# Side-chain variants of a minibinder against AF_0758

The binder covered a surface of AF_0758, an uncharacterized protein from *Archaeoglobus fulgidus*, where largely hydrophobic strands met a helix and neighbouring loops. The 92-residue minibinder faced this surface with its first two helices and its second strand. Binding was never measured, and all structures and outcomes described here were computed predictions.

Target sequence: NTMTEDMKRSVMSQSLEQSFKKIQYIIHSVSFGEVPSQAVEIELQGGTLTLDKSDPEFIVAFVNYTETNPSNLPCGRVPNSVPLCINLSTGRLYTACTHTGYNFSACTLNHTIGKIVYRYKDWFLTLEAGSVFSKYSNQDYSKLLYEPRILYNATLSTPGKRFLVMTIPLLDGELSIGGSGRFRFVLNEGNSNVSLISVSNLGQDFNDAYVILRGTENKDAWCRFFERSGDVFNTTLDDTKTSYRRCSNSENAMASIKLSNVHEIIVIFRQVLFST

Starting binder sequence: SDRYEIRVRTNDPNLAMVIALEIQHLAYEMGYEYTIVFHRDEVRIRFRGDPDELEEFLDAIRYIAQRFAKRLAWFLGKPTPEITVTVHTEDS

Modelled complex:
């Protein structure tokens, strides 16, 4: 009986995981204009599928460690950015920098990017920032099932230059469905083009850049993904001497990466709308 | 198996980088081992495989370079890029 239930659970999880891979693909296709709209059919098998527009937040911050007044930064070099103070241990943004060891002036891009979550009992599938994760509620870790579209190239054919390229879908609209049987929803391209952001020669005006996801239940999986890339980001966030821990002991549900020696960062944000 | 270098040249370096991102995702989904190298206006993809694997990979890269890049450029309000794809082999 327990073995039969385990087999049913395994078939269900494989089916839902494949559905999320299809959703990931469709999000990309709609985001970047291959099709303006596409329907998805999904068998929910007694679970719920919801869009949470409140989390996570995706932050790109171009930090100057010595400037005490954010409004003095040349944020015109970072399209659509806002000069703010960022607390690098929490990812929180403020209009003024107070005297602490973690508060710094930055040109910031902040978007609430949203996530879709399938829940069945203690099992969760989450799609956020173009990635799909699996997690059980009583575990401290997540499994990355389908990778995000993030490229960092540090090869030496371009002397000392490193690039970061990301495409990040912003999930909006409405989705709240659940139960047994087959359900249908539609993904539509959004009305806004959030933009291509390109920043070159970071060392002239900024010391480092940071990519931060706040409000993620998948911080450990994000960290493992970035660490798998070798020397991609200077990505060991467990350096107790110069960086803060993002994956262990963090109470802020946050993953952050310090980006040093990066010549150019390209981030594309694209809105995708769910409807039923 | 042979070593190949696929070169995707474009007159827009920002689009070249986004094209490289799509090629990385493609290679991951196909299970290929690869290295992507940027060289000014050119993405170079170093790949080891047999001729059938090369043909499959090259067909997909040409699709990305021609269709995806054109749509992305249009979407971003940029001119349609000039894109060429060439293949080079190394003695094994």

Each round applied one edit to the working design, the best-ranked variant up to that point.

## Helix 1 and the polar border

Round 1 tested H25→W in the binder's first helix, and the predicted verdict was a loss. Histidine had hydrogen-bonded to target R149 and rested against it. Tryptophan touched target R149 and L151 without that bond, the binder shifted, and its E22 lost a salt bridge to R149. The fused rings may have been too bulky for the original arrangement.

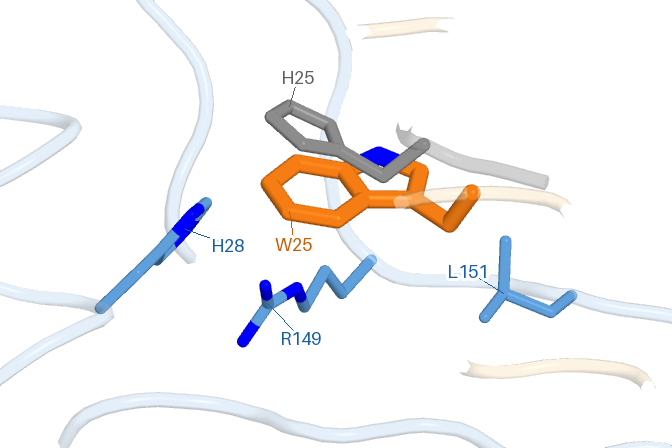
H25→W beside target H28, R149 and L151, with the old side chain in gray, the new one in orange and target residues in blue. In every panel, a dashed line is a polar contact in that particular model; the text counts only contacts that most of the models share.

Round 2 assessed E22→T, whose predicted binding was far weaker than that of the working design. On helix 1, the glutamate had hydrogen-bonded to target H28 and paired with the charge of target R149. The variant could not be placed reliably, but a short, neutral threonine would presumably struggle to replace either interaction.

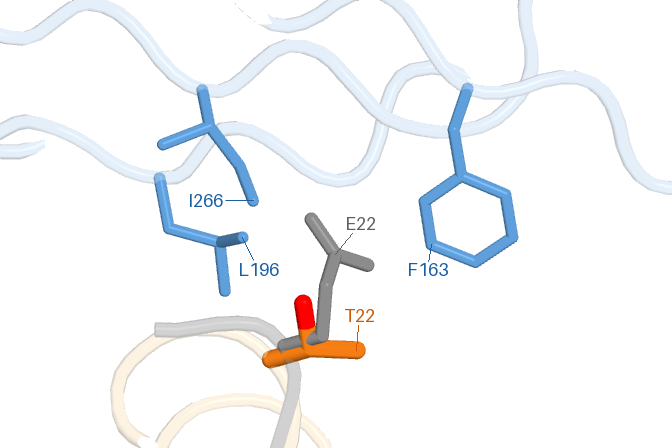
E22→T, with the old binder laid onto the new pose and target F163, L196 and I266 drawn.

## The flanks of the two helices

In round 3, R71→Y in helix 2 was set against the working design and was predicted to bind more weakly. Arginine had lain against G33 in a target loop. A rigid ring may have fitted there less readily than a flexible, charged chain, although the new pose was too uncertain to show this.

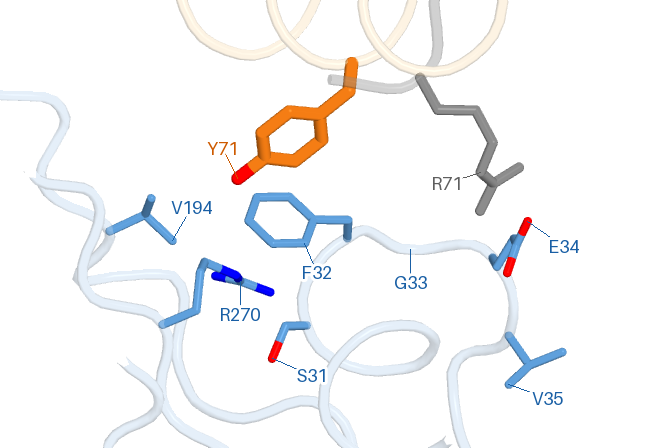
R71→Y with target S31 through V35, V194 and R270.

With H25→Y in round 4, the binder was predicted to hold the target more tightly, and the edit was carried forward. Tyrosine gave up histidine's hydrogen bond to target R149 but still lay against it. It also contacted target E147 and P148 and hydrogen-bonded to target Q24 and the E147 backbone. A single ring tipped with a hydroxyl apparently reached polar partners that histidine and tryptophan had missed.

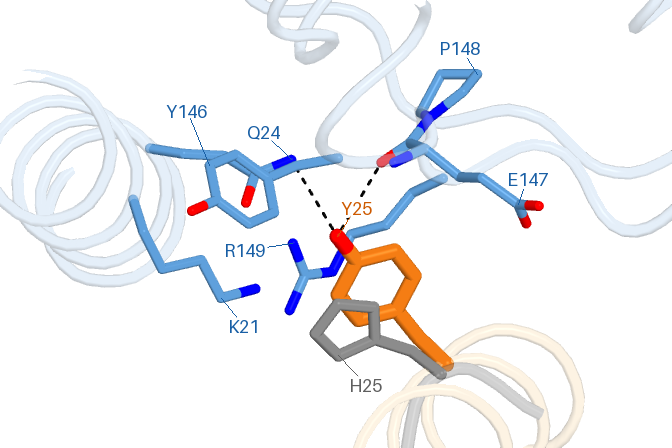
H25→Y with target K21, Q24 and Y146 through R149.

After F68→S in round 5, predicted binding deteriorated sharply. This helix 2 phenylalanine had leaned on target F32, whereas the serine variant had no dependable placement. Neighbouring aromatic rings can shield each other from water, a benefit that a small, polar side chain probably forfeited.

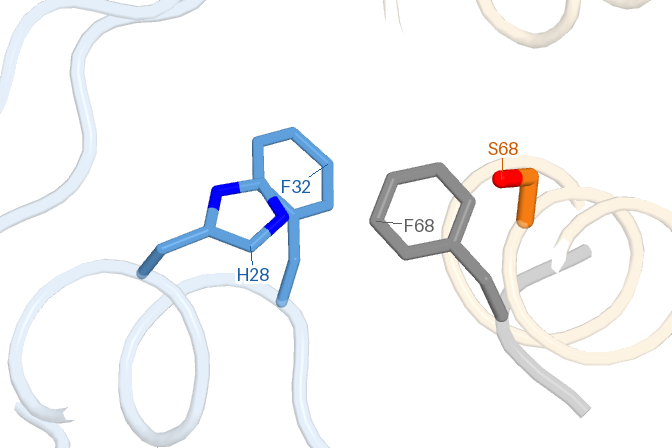
F68→S with target H28 and F32.

## The hydrophobic strands and their rim

Round 6 tested V18→M in helix 1, and the computed verdict was a large loss. Valine had sat against target I268. Methionine is also hydrophobic, so its longer, more flexible shape may have been at fault, but no trustworthy contacts were available to explain the result.

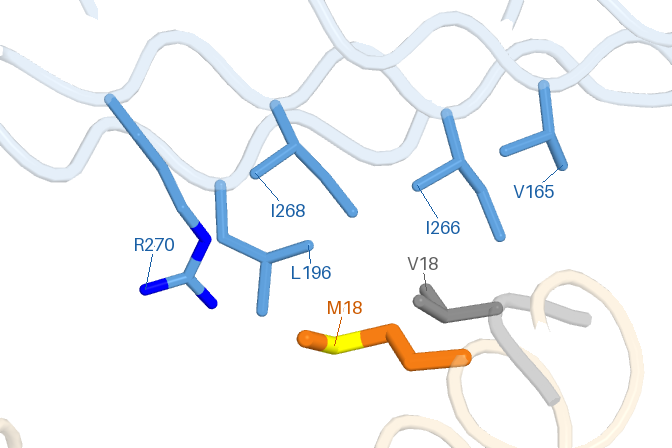
V18→M with target V165, L196, I266, I268 and R270.

Round 7 examined R71→L, whose modelled binding was far weaker than the working design's. By then, the arginine touched target G33, hydrogen-bonded to its backbone and formed a salt bridge with target E189. Leucine could supply neither polar interaction, and its pose remained unresolved. Together with the tyrosine result, this suggested a preference for a long, positively charged side chain.

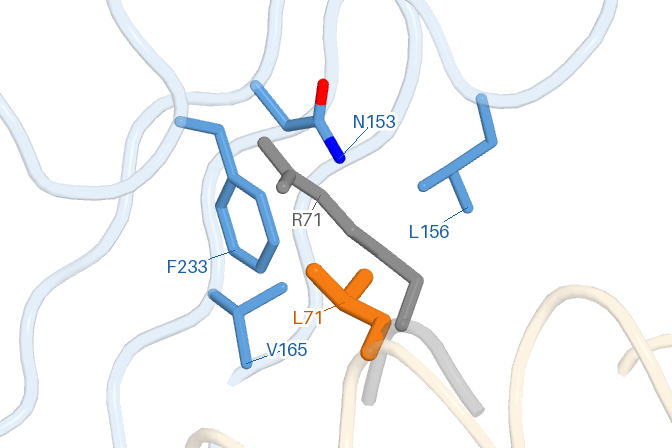
R71→L, with the old binder laid onto the new pose and target N153, L156, V165 and F233 drawn.

In round 8, V18→L was compared with the working design, gave stronger predicted binding and was retained. Leucine kept valine's contact with target I268 and extended to I266. Elsewhere, binder M17 met target V165, binder F68 met target G33, and binder R67 hydrogen-bonded to target S29. Given methionine's result, extra reach seemed useful when it came in a compact, branched shape.

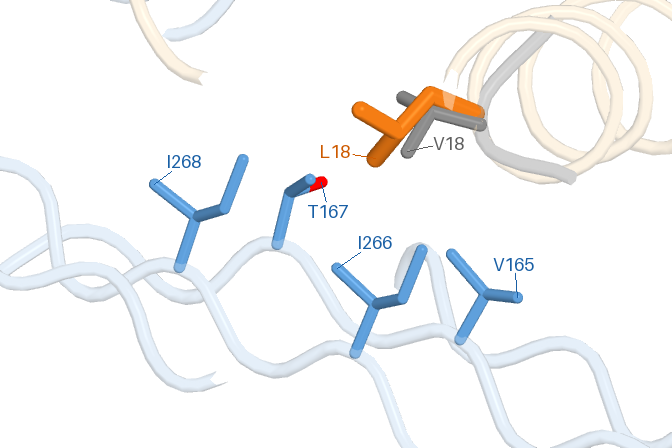
V18→L with target V165, T167, I266 and I268.

With L21→F in round 9, the binder was expected to bind far less tightly. This helix 1 leucine had nestled among target R149 through L151 and V165 through T167. No reliable pose emerged for phenylalanine, whose broad, flat ring probably overfilled an already snug site.

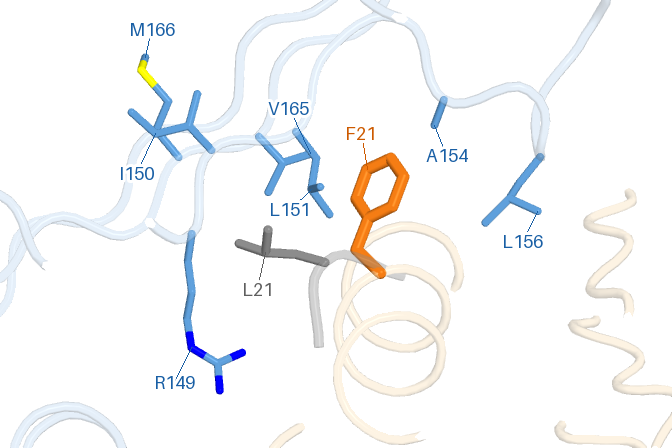
L21→F with target R149 through L151, A154, L156, V165 and M166.

After N14→W in round 10, predicted binding remained comparable, and the edit was not adopted. The helix 1 asparagine had touched target I266, to which tryptophan added I197, S198 and E264. Binder strand 2 also gained contacts, but helix 2 lost some with target F32 and S192. These changes may have offset one another.

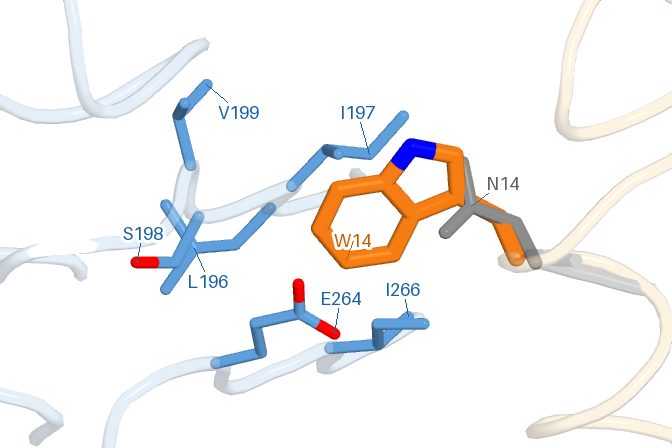
N14→W with target L196 through V199, E264 and I266.

## Strand 2, helix 1 and the target loops

Round 11 tested F38→I in strand 2, and the predicted verdict was a large gain, so the edit joined the working design. Phenylalanine had touched target F163 and hydrogen-bonded through its backbone to target S157. Isoleucine kept the F163 contact, added target L156 and paired backbone to backbone with T155 and S157. Beta-branched residues favor extended conformations, which may have helped this pairing.

Farther away, binder Q24 gained hydrogen bonds to the target backbone at Y152 and N153, as did binder Y28 at L145. The bonds from binder Y25 to target E147 and from binder R67 to target S29 disappeared, as did the contact of binder L72 with target F32.

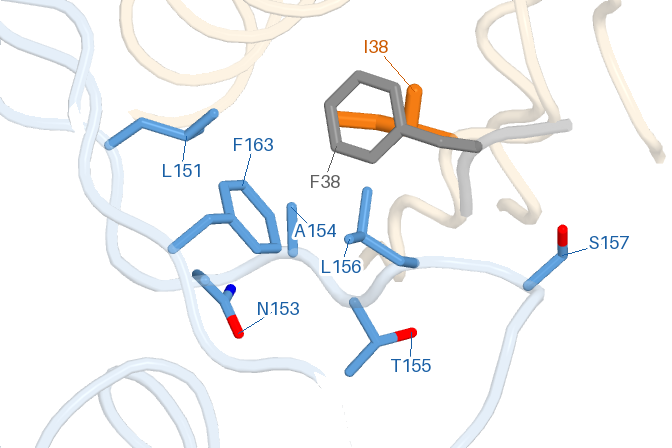
F38→I with target L151, N153 through S157 and F163.

Round 12 assessed the reversal Y25→H, whose predicted binding was on par with the working design's, so tyrosine stayed. Histidine still touched target R149 but lost the bond to target Q24 and the contact with E147. Binder Y28 also lost its bonds to the target backbone, while binder E22 recovered its salt bridge with R149, possibly in compensation. Tyrosine's earlier advantage therefore seemed to depend on the surrounding interface.

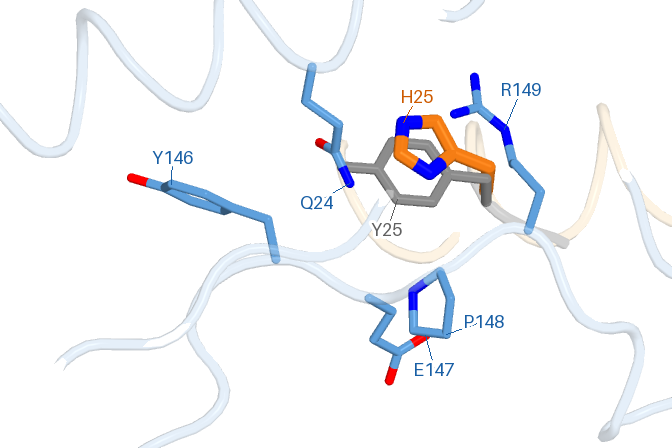
Y25→H with target Q24 and Y146 through R149.

In round 13, A20→F in helix 1 was weighed against the working design, and its computed binding was far weaker. Alanine's methyl group had rested on target L151. The variant's position on the target was uncertain, but a plausible reading was that the helix lay too close to admit a ring.

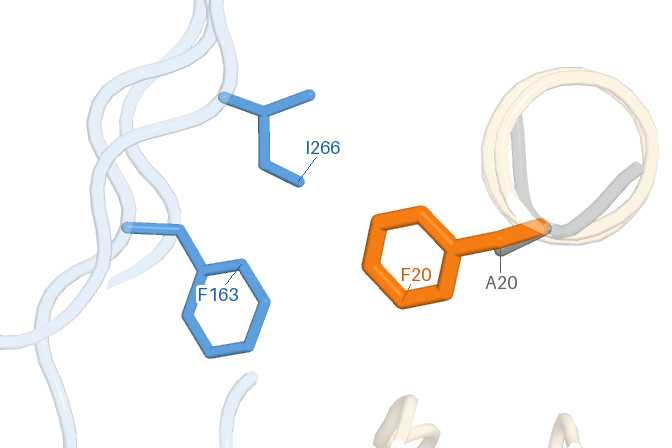
A20→F, with the old binder laid onto the new pose and target F163 and I266 drawn.

With I36→V in round 14, the binder was predicted to bind less tightly. Both strand 2 residues touched target A154 and paired with the T155 backbone, so local contacts did not explain the difference. Binder E22 and Y25 gained polar interactions, but binder Q24 lost its bonds to the backbone of target I150 and Y152, hinting at an indirect cost.

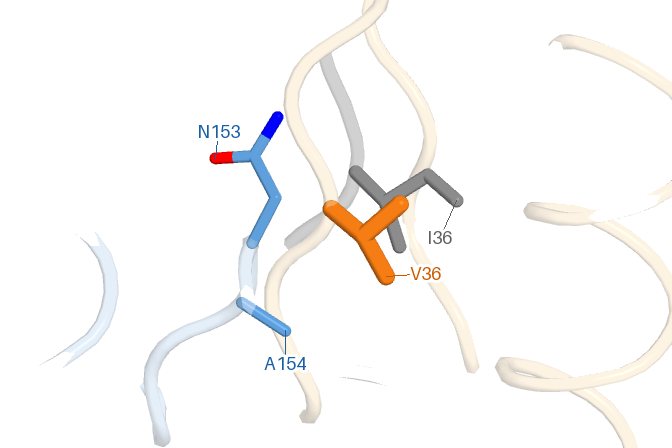
I36→V with target N153 and A154.

## The interface as a whole

The best design overall came from round 11. It combined H25→Y, V18→L and F38→I, ranked far above the start and had a confidently predicted interface.

Final binder sequence: SDRYEIRVRTNDPNLAMLIALEIQYLAYEMGYEYTIVIHRDEVRIRFRGDPDELEEFLDAIRYIAQRFAKRLAWFLGKPTPEITVTVHTEDS

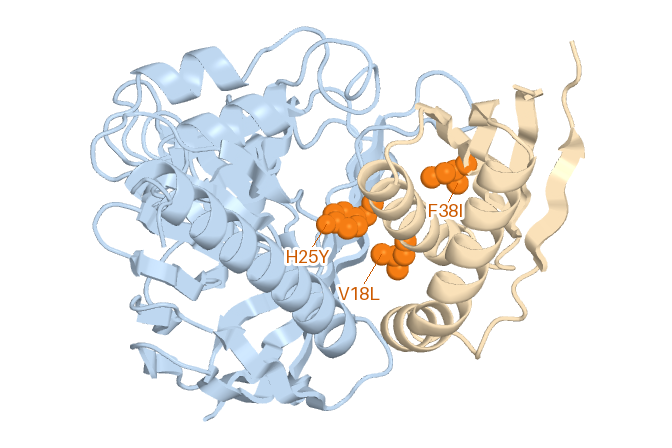
The whole final complex, with the target in pale blue, the binder in pale orange and side chains that differ from the start as orange spheres.

On binder helix 1, the predictions favored closely fitted aliphatic side chains: L18 against target I266 and I268, L21 between target L151 and V165, and a small A20. At the polar border they favored binder E22 near target H28, with tyrosine at position 25 or, in the later background, histidine. On strand 2 they favored isoleucine at positions 36 and 38, where the backbone paired with target T155 and S157. On helix 2 they favored an aromatic F68 against target F32 and a positive R71 near target E189.

The predictions argued against phenylalanine at binder positions 20 and 21, tryptophan at 25, methionine at 18, shorter side chains at 36 and 68, and the neutral replacements tried at 22 and 71. Across this surface they favored matched shape, charge and backbone pairing over added bulk.